An antibody Fv against an Enterobacterales lipoprotein

The Fv covered a surface of this Enterobacterales lipoprotein made mostly of loops, with a few strand residues among them. Structures and binding changes alike came from a computer model's assessment of each variant, and none was measured.

Target sequence: MQGIVKAVPLLCFLLLGCDPAEKEAPRGSGKTSYVAANLLGYNHMAGTNINWFSVNGYRGHAGGFTCCISLPEKWRPNMQVVVEWEVDPDPFPKNMPPMGTKEFRDYAKDHEANYRHYKAVATIPEYEDSCGLQVHFLPCQQIKVTATCHGPTHPDHPIKDPYRQSEPAQCPQ

Starting Fv: VH: EVQLVESGGGLVQPGGSLRLSCAASGFTFDYYWMHWVRQAPGKGLEWVASINPYSGSTYYADSVKGRFTISADTSKNTAYLQMNSLRAEDTAVYYCARDEFPFYLEYWGQGTLVTVSS VL: DIQMTQSPSSLSASVGDRVTITCRASQSISNALAWYQQKPGKAPKLLIYSYSNLQSGVPSRFSGSRSGTDFTLTISSLQPEDFATYYCQQLLNPPLTFGQGTKVEIK

Numbering runs sequentially along each chain. Heavy-chain CDR-H2 lay against the target's Gly63 to Phe65, and CDR-H3 reached from target Leu40 to Thr153. The light chain met target Cys67, Asp129 and Cys149. Each mutant was compared with the template, the best design up to that point.

The first mutant combined heavy-chain E100Y and F101R in CDR-H3. Glu100 had hydrogen-bonded to target Thr153, and Phe101 had rested on target Asn38, Leu40 and Phe65. Versus the template, this was predicted to be much the weaker binder. The model could not place it reliably, and neither change could be blamed alone.

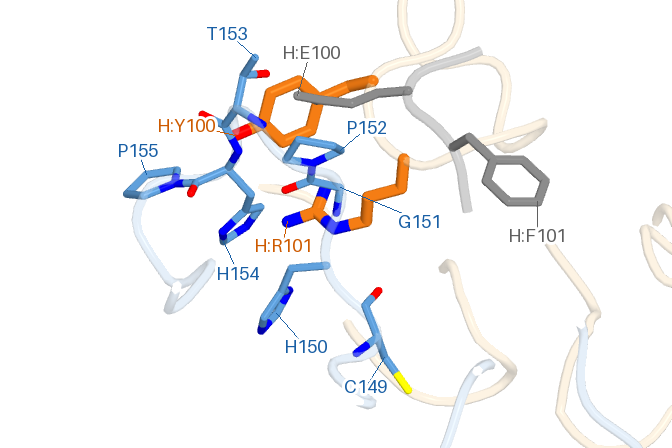
Heavy-chain E100Y and F101R, overlaid on the template's pose, near target Cys149 to Pro155, with old side chains gray, new ones orange and target residues blue. In every panel, a dashed line is a polar contact in that particular model; the description keeps to bonds found in a majority of the models.

Next came heavy-chain Y31L in CDR-H1 and S57Y in CDR-H2. Tyr31 had lain against target Tyr163, while Ser57 only grazed target Gly63 and Gly64. The mutant behaved in the model as an improved binder and became the template. Leu31 kept the Tyr163 contact, and Tyr57 covered both glycines and hydrogen-bonded to target His61. Glycines leave backbone exposed for a ring to lie on, which may have helped.

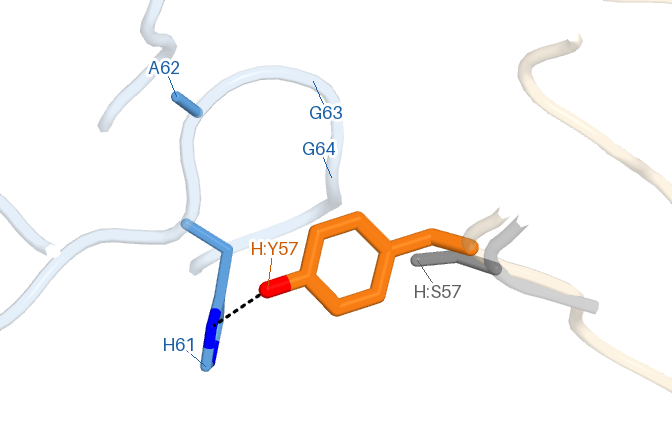
Heavy-chain S57Y beside target His61 to Gly64.

Heavy-chain L31T and Y59F altered the leucine on target Tyr163 and a CDR-H2 tyrosine hydrogen-bonded to the backbone of target Phe65. Predicted binding went down sharply, and no dependable pose emerged. Less nonpolar surface at 31 or the missing hydroxyl at 59 could have been responsible.

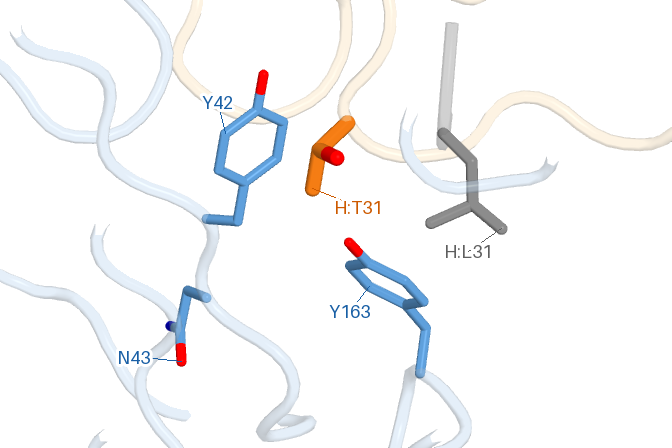
Heavy-chain L31T, overlaid on the template's pose, with target Tyr42, Asn43 and Tyr163.

Heavy-chain P102Y was paired with light-chain S30V in CDR-L1. The proline had sat on target Leu40 and Phe65, and the serine had hydrogen-bonded to the backbone of target Ala36 and Ser130. Computed affinity fell far below the template's, and the Fv's placement was uncertain. Tyrosine may have crowded or reshaped CDR-H3, and valine had no hydroxyl for the serine's bonds.

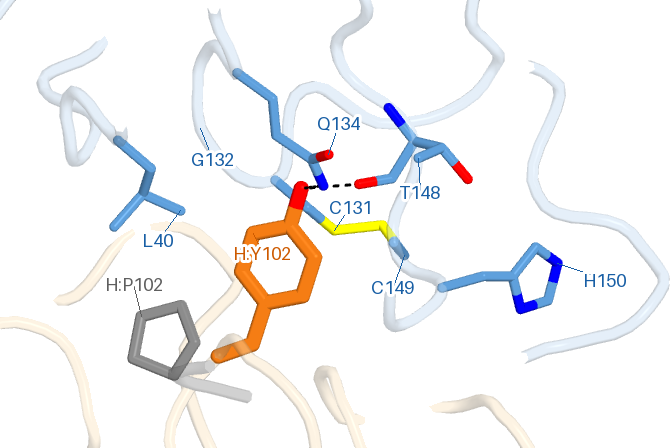
Heavy-chain P102Y near target Leu40, Cys131 and Cys149.

Heavy-chain Y57S and E100Y removed the ring over target His61 to Gly64 and the carboxylate bonded to target Thr153. This mutant was modelled as a far weaker binder, again without a trustworthy pose. Having appeared in two such mutants, E100Y was the natural suspect.

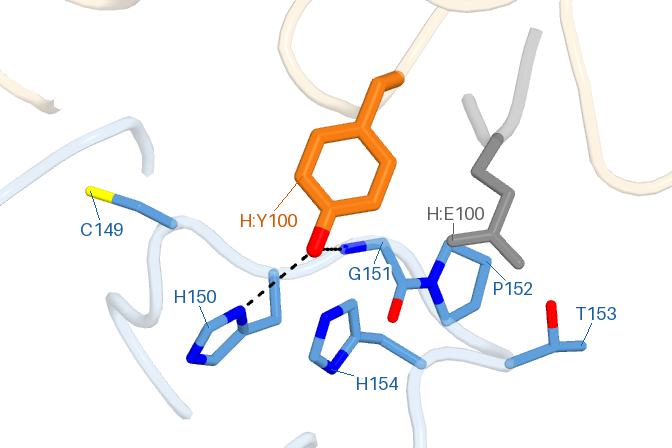
Heavy-chain E100Y beside target Cys149 to His154.

In heavy-chain N52Y with F101L, the CDR-H2 asparagine had hydrogen-bonded to the backbone of target Gly63, and the phenylalanine had touched target Leu40 and Tyr42. Predicted affinity declined. Tyr52 leaned on target Tyr42 and Gly63 without that bond, Leu101 scarcely reached the target, and heavy-chain Glu100 lost its bond to target Thr153. The loss of these anchors probably outweighed the contacts gained.

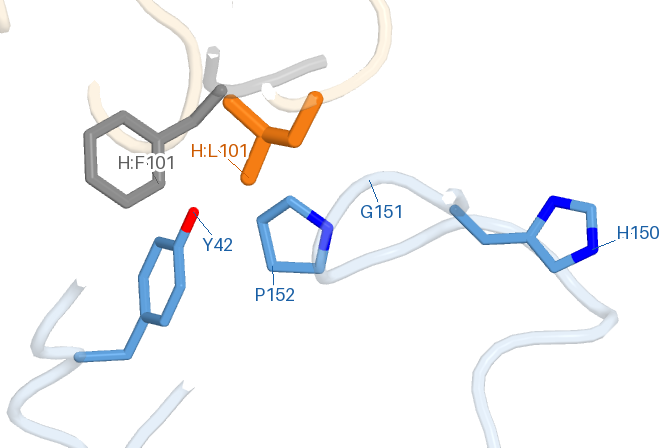
Heavy-chain F101L, with the old binder overlaid on the new pose, near target Tyr42 and His150 to Pro152.

Heavy-chain Y32H in CDR-H1 came with light-chain S52K in CDR-L2. The tyrosine had hydrogen-bonded to target Thr153, and the serine had just brushed target Asp129. The mutant was predicted to be the stronger binder and took over as template. His32 preserved the hydrogen bond, while Lys52 formed a salt bridge with Asp129. That charge pairing was a plausible source of the gain, although heavy-chain Phe101 also shifted from target Tyr42 toward Cys131.

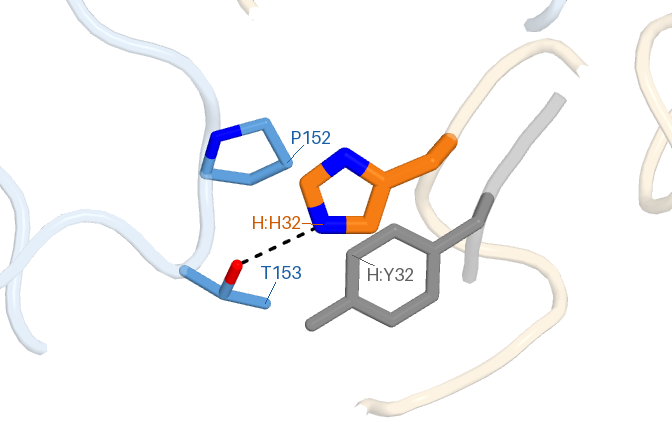
Heavy-chain Y32H beside target Pro152 and Thr153.

Heavy-chain Y57S and F101R were then tried together. Tyr57 had covered target His61, Gly63 and Gly64, and Phe101 had nestled among target Leu40, Cys131, Gln134, Cys149 and His150. The mutant behaved in the model about like the template, which was kept. Ser57 hydrogen-bonded to the backbone of Gly63, and Arg101 to that of Cys149, perhaps compensating for the lost rings. Since both changes were tolerated here, suspicion of E100Y deepened.

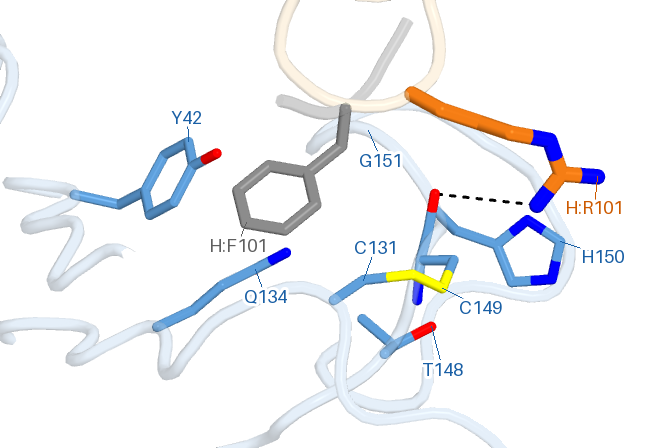
Heavy-chain F101R among target Cys131, Gln134 and Cys149 to Gly151.

Heavy-chain F101E and light-chain K52Y replaced that same phenylalanine and the lysine paired with target Asp129. Predicted binding dropped steeply. Glu101 made only glancing contact with target Cys149 to Gly151, and Tyr52 offered Asp129 a hydrogen bond in place of the salt bridge. A carboxylate probably suited the partly nonpolar recess poorly, though the lost charge pair may also have mattered.

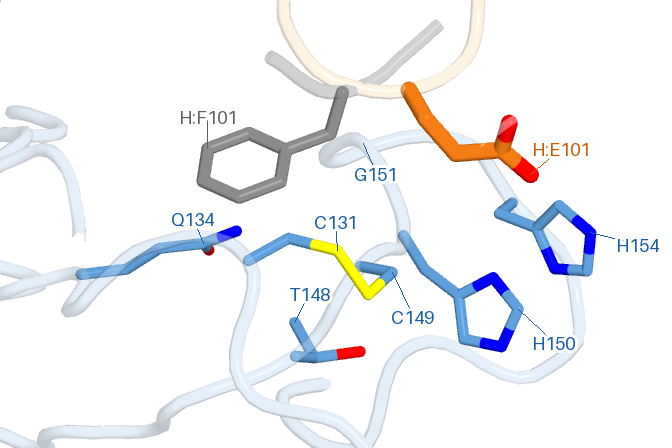
Heavy-chain F101E near target Cys131, Gln134 and Cys149 to Gly151.

Heavy-chain Y57S was also combined with E100M. The tyrosine had lain over the target's two glycines, while the glutamate had hydrogen-bonded to the backbone of target Gly151 and touched His154. Computed affinity decreased greatly relative to the template. Both new side chains were left at the margin of contact. Because Y57S had been tolerated alongside F101R, the likelier cause was methionine's inability to replace the carboxylate's hydrogen bonds.

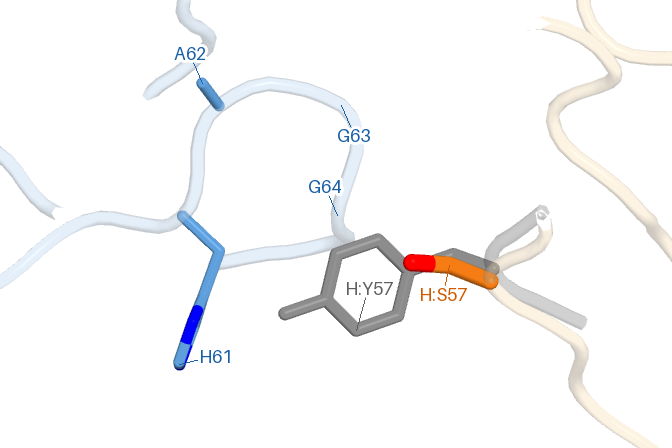
Heavy-chain Y57S beside target His61 to Gly64.

Heavy-chain F103H and light-chain N31K changed a CDR-H3 ring resting on target Phe65 and a CDR-L1 asparagine skimming target Val35 and Ser130. The result was a much weaker predicted binder. His103 still met Phe65, and Lys31 even gained a salt bridge to target Asp129, so the new contacts did not readily explain it. Heavy-chain Tyr54 and Phe101 did lose some packing, suggesting a shifted fit.

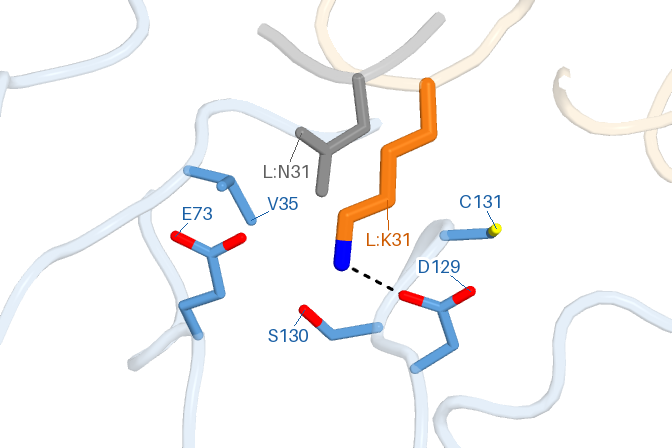
Light-chain N31K near target Val35 and Asp129 to Cys131.

Heavy-chain F101Y and Y104W enlarged two CDR-H3 rings, the first seated between target Leu40 and Cys149, the second only just reaching target Cys131. Predicted affinity held roughly steady, and the template stayed. Tyr101 kept most of the packing and hydrogen-bonded to the backbone of Cys131, while Trp104 lay against Cys131 and Cys149. There was apparently room for larger rings, but little to gain.

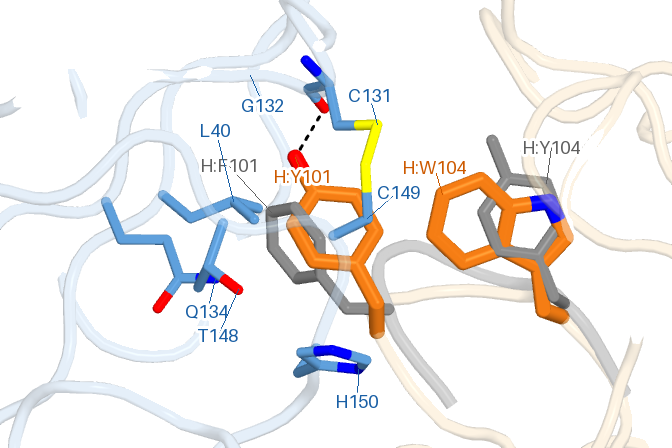
Heavy-chain F101Y and Y104W among target Leu40, Cys131, Gln134 and Cys149.

Heavy-chain L31E was joined by light-chain N53Q in CDR-L2. The leucine had touched target Thr153 and Tyr163, and the asparagine had hydrogen-bonded to target Asp129. Versus the template, this was modelled as the weaker binder. Glu31 exchanged its packing for a salt bridge to target Arg164, and the longer Gln53 found no lasting partner. The new charge pair seemingly did not repay those losses.

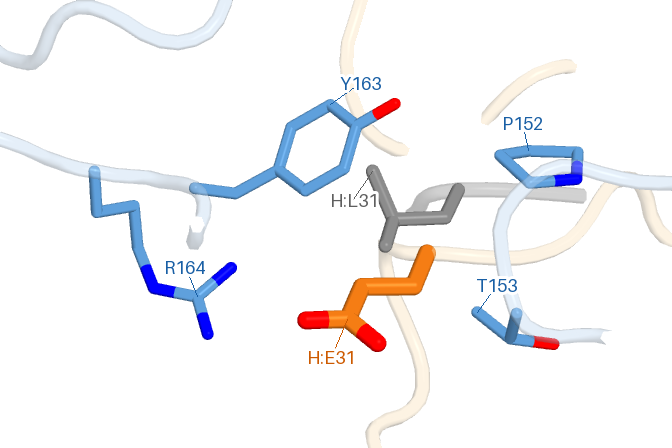
Heavy-chain L31E near target Thr153, Tyr163 and Arg164.

Light-chain S28K and Y49I changed a CDR-L1 serine with no persistent target contact and a framework tyrosine lying on target Cys149. The mutant behaved in the model as an improved binder and became the template. Lys28 stayed clear of the target and Ile49 hardly touched Cys149, so their contacts did not explain the gain. Heavy-chain His32 picked up target Pro152 while heavy-chain Tyr59 lost its packing on target Phe65, hinting at a small resettling.

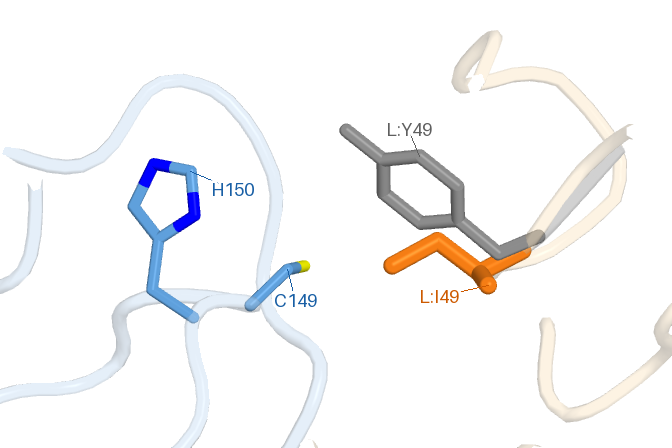
Light-chain Y49I beside target Cys149 and His150.

That mutant was the best overall, with a confidently modelled interface and far better predicted binding than the start. It carried heavy-chain Y31L, Y32H and S57Y and light-chain S28K, Y49I and S52K.

Final Fv: VH: EVQLVESGGGLVQPGGSLRLSCAASGFTFDLHWMHWVRQAPGKGLEWVASINPYSGYTYYADSVKGRFTISADTSKNTAYLQMNSLRAEDTAVYYCARDEFPFYLEYWGQGTLVTVSS VL: DIQMTQSPSSLSASVGDRVTITCRASQKISNALAWYQQKPGKAPKLLIISYKNLQSGVPSRFSGSRSGTDFTLTISSLQPEDFATYYCQQLLNPPLTFGQGTKVEIK

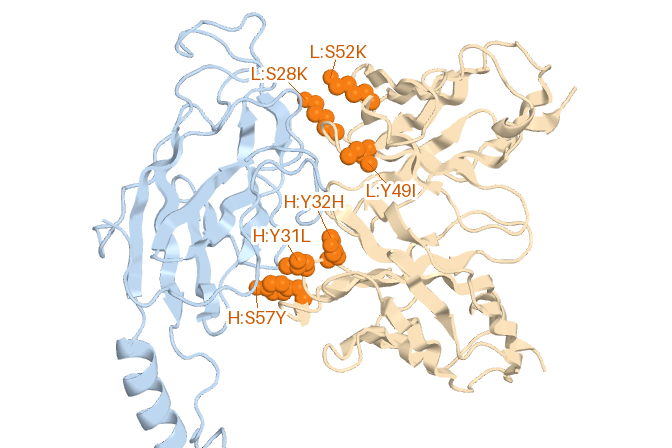
The final complex, with the target pale blue, the Fv pale orange and side chains that differ from the start as orange spheres.

Every mutant carried two changes, so preferences at single positions remain inferences. In the heavy chain, the predictions favored glutamate at 100 to hydrogen-bond with the target loop around Thr153, with histidine at 32 alongside. They favored an aromatic ring at 101 between target Leu40 and Cys149, though arginine was tolerated, and nonpolar Pro102 and Phe103 against target Phe65. Heavy-chain Asn52, Ser55 and Tyr57 suited the target's exposed glycine backbone, Leu31 suited target Tyr163, and Asp30 paired with target Arg164.

In the light chain, the favored designs kept Ser30 bonded to target Ala36, Leu92 on target Cys67 and Cys68, and Arg66 paired with target Glu73. They set Asn53 and Lys52 near target Asp129, although the lysine's salt bridge was not evident in the final model. The predictions argued against tyrosine or methionine at heavy-chain 100, against leucine or glutamate at heavy-chain 101, and against counting on a new salt bridge when it came at the cost of existing packing.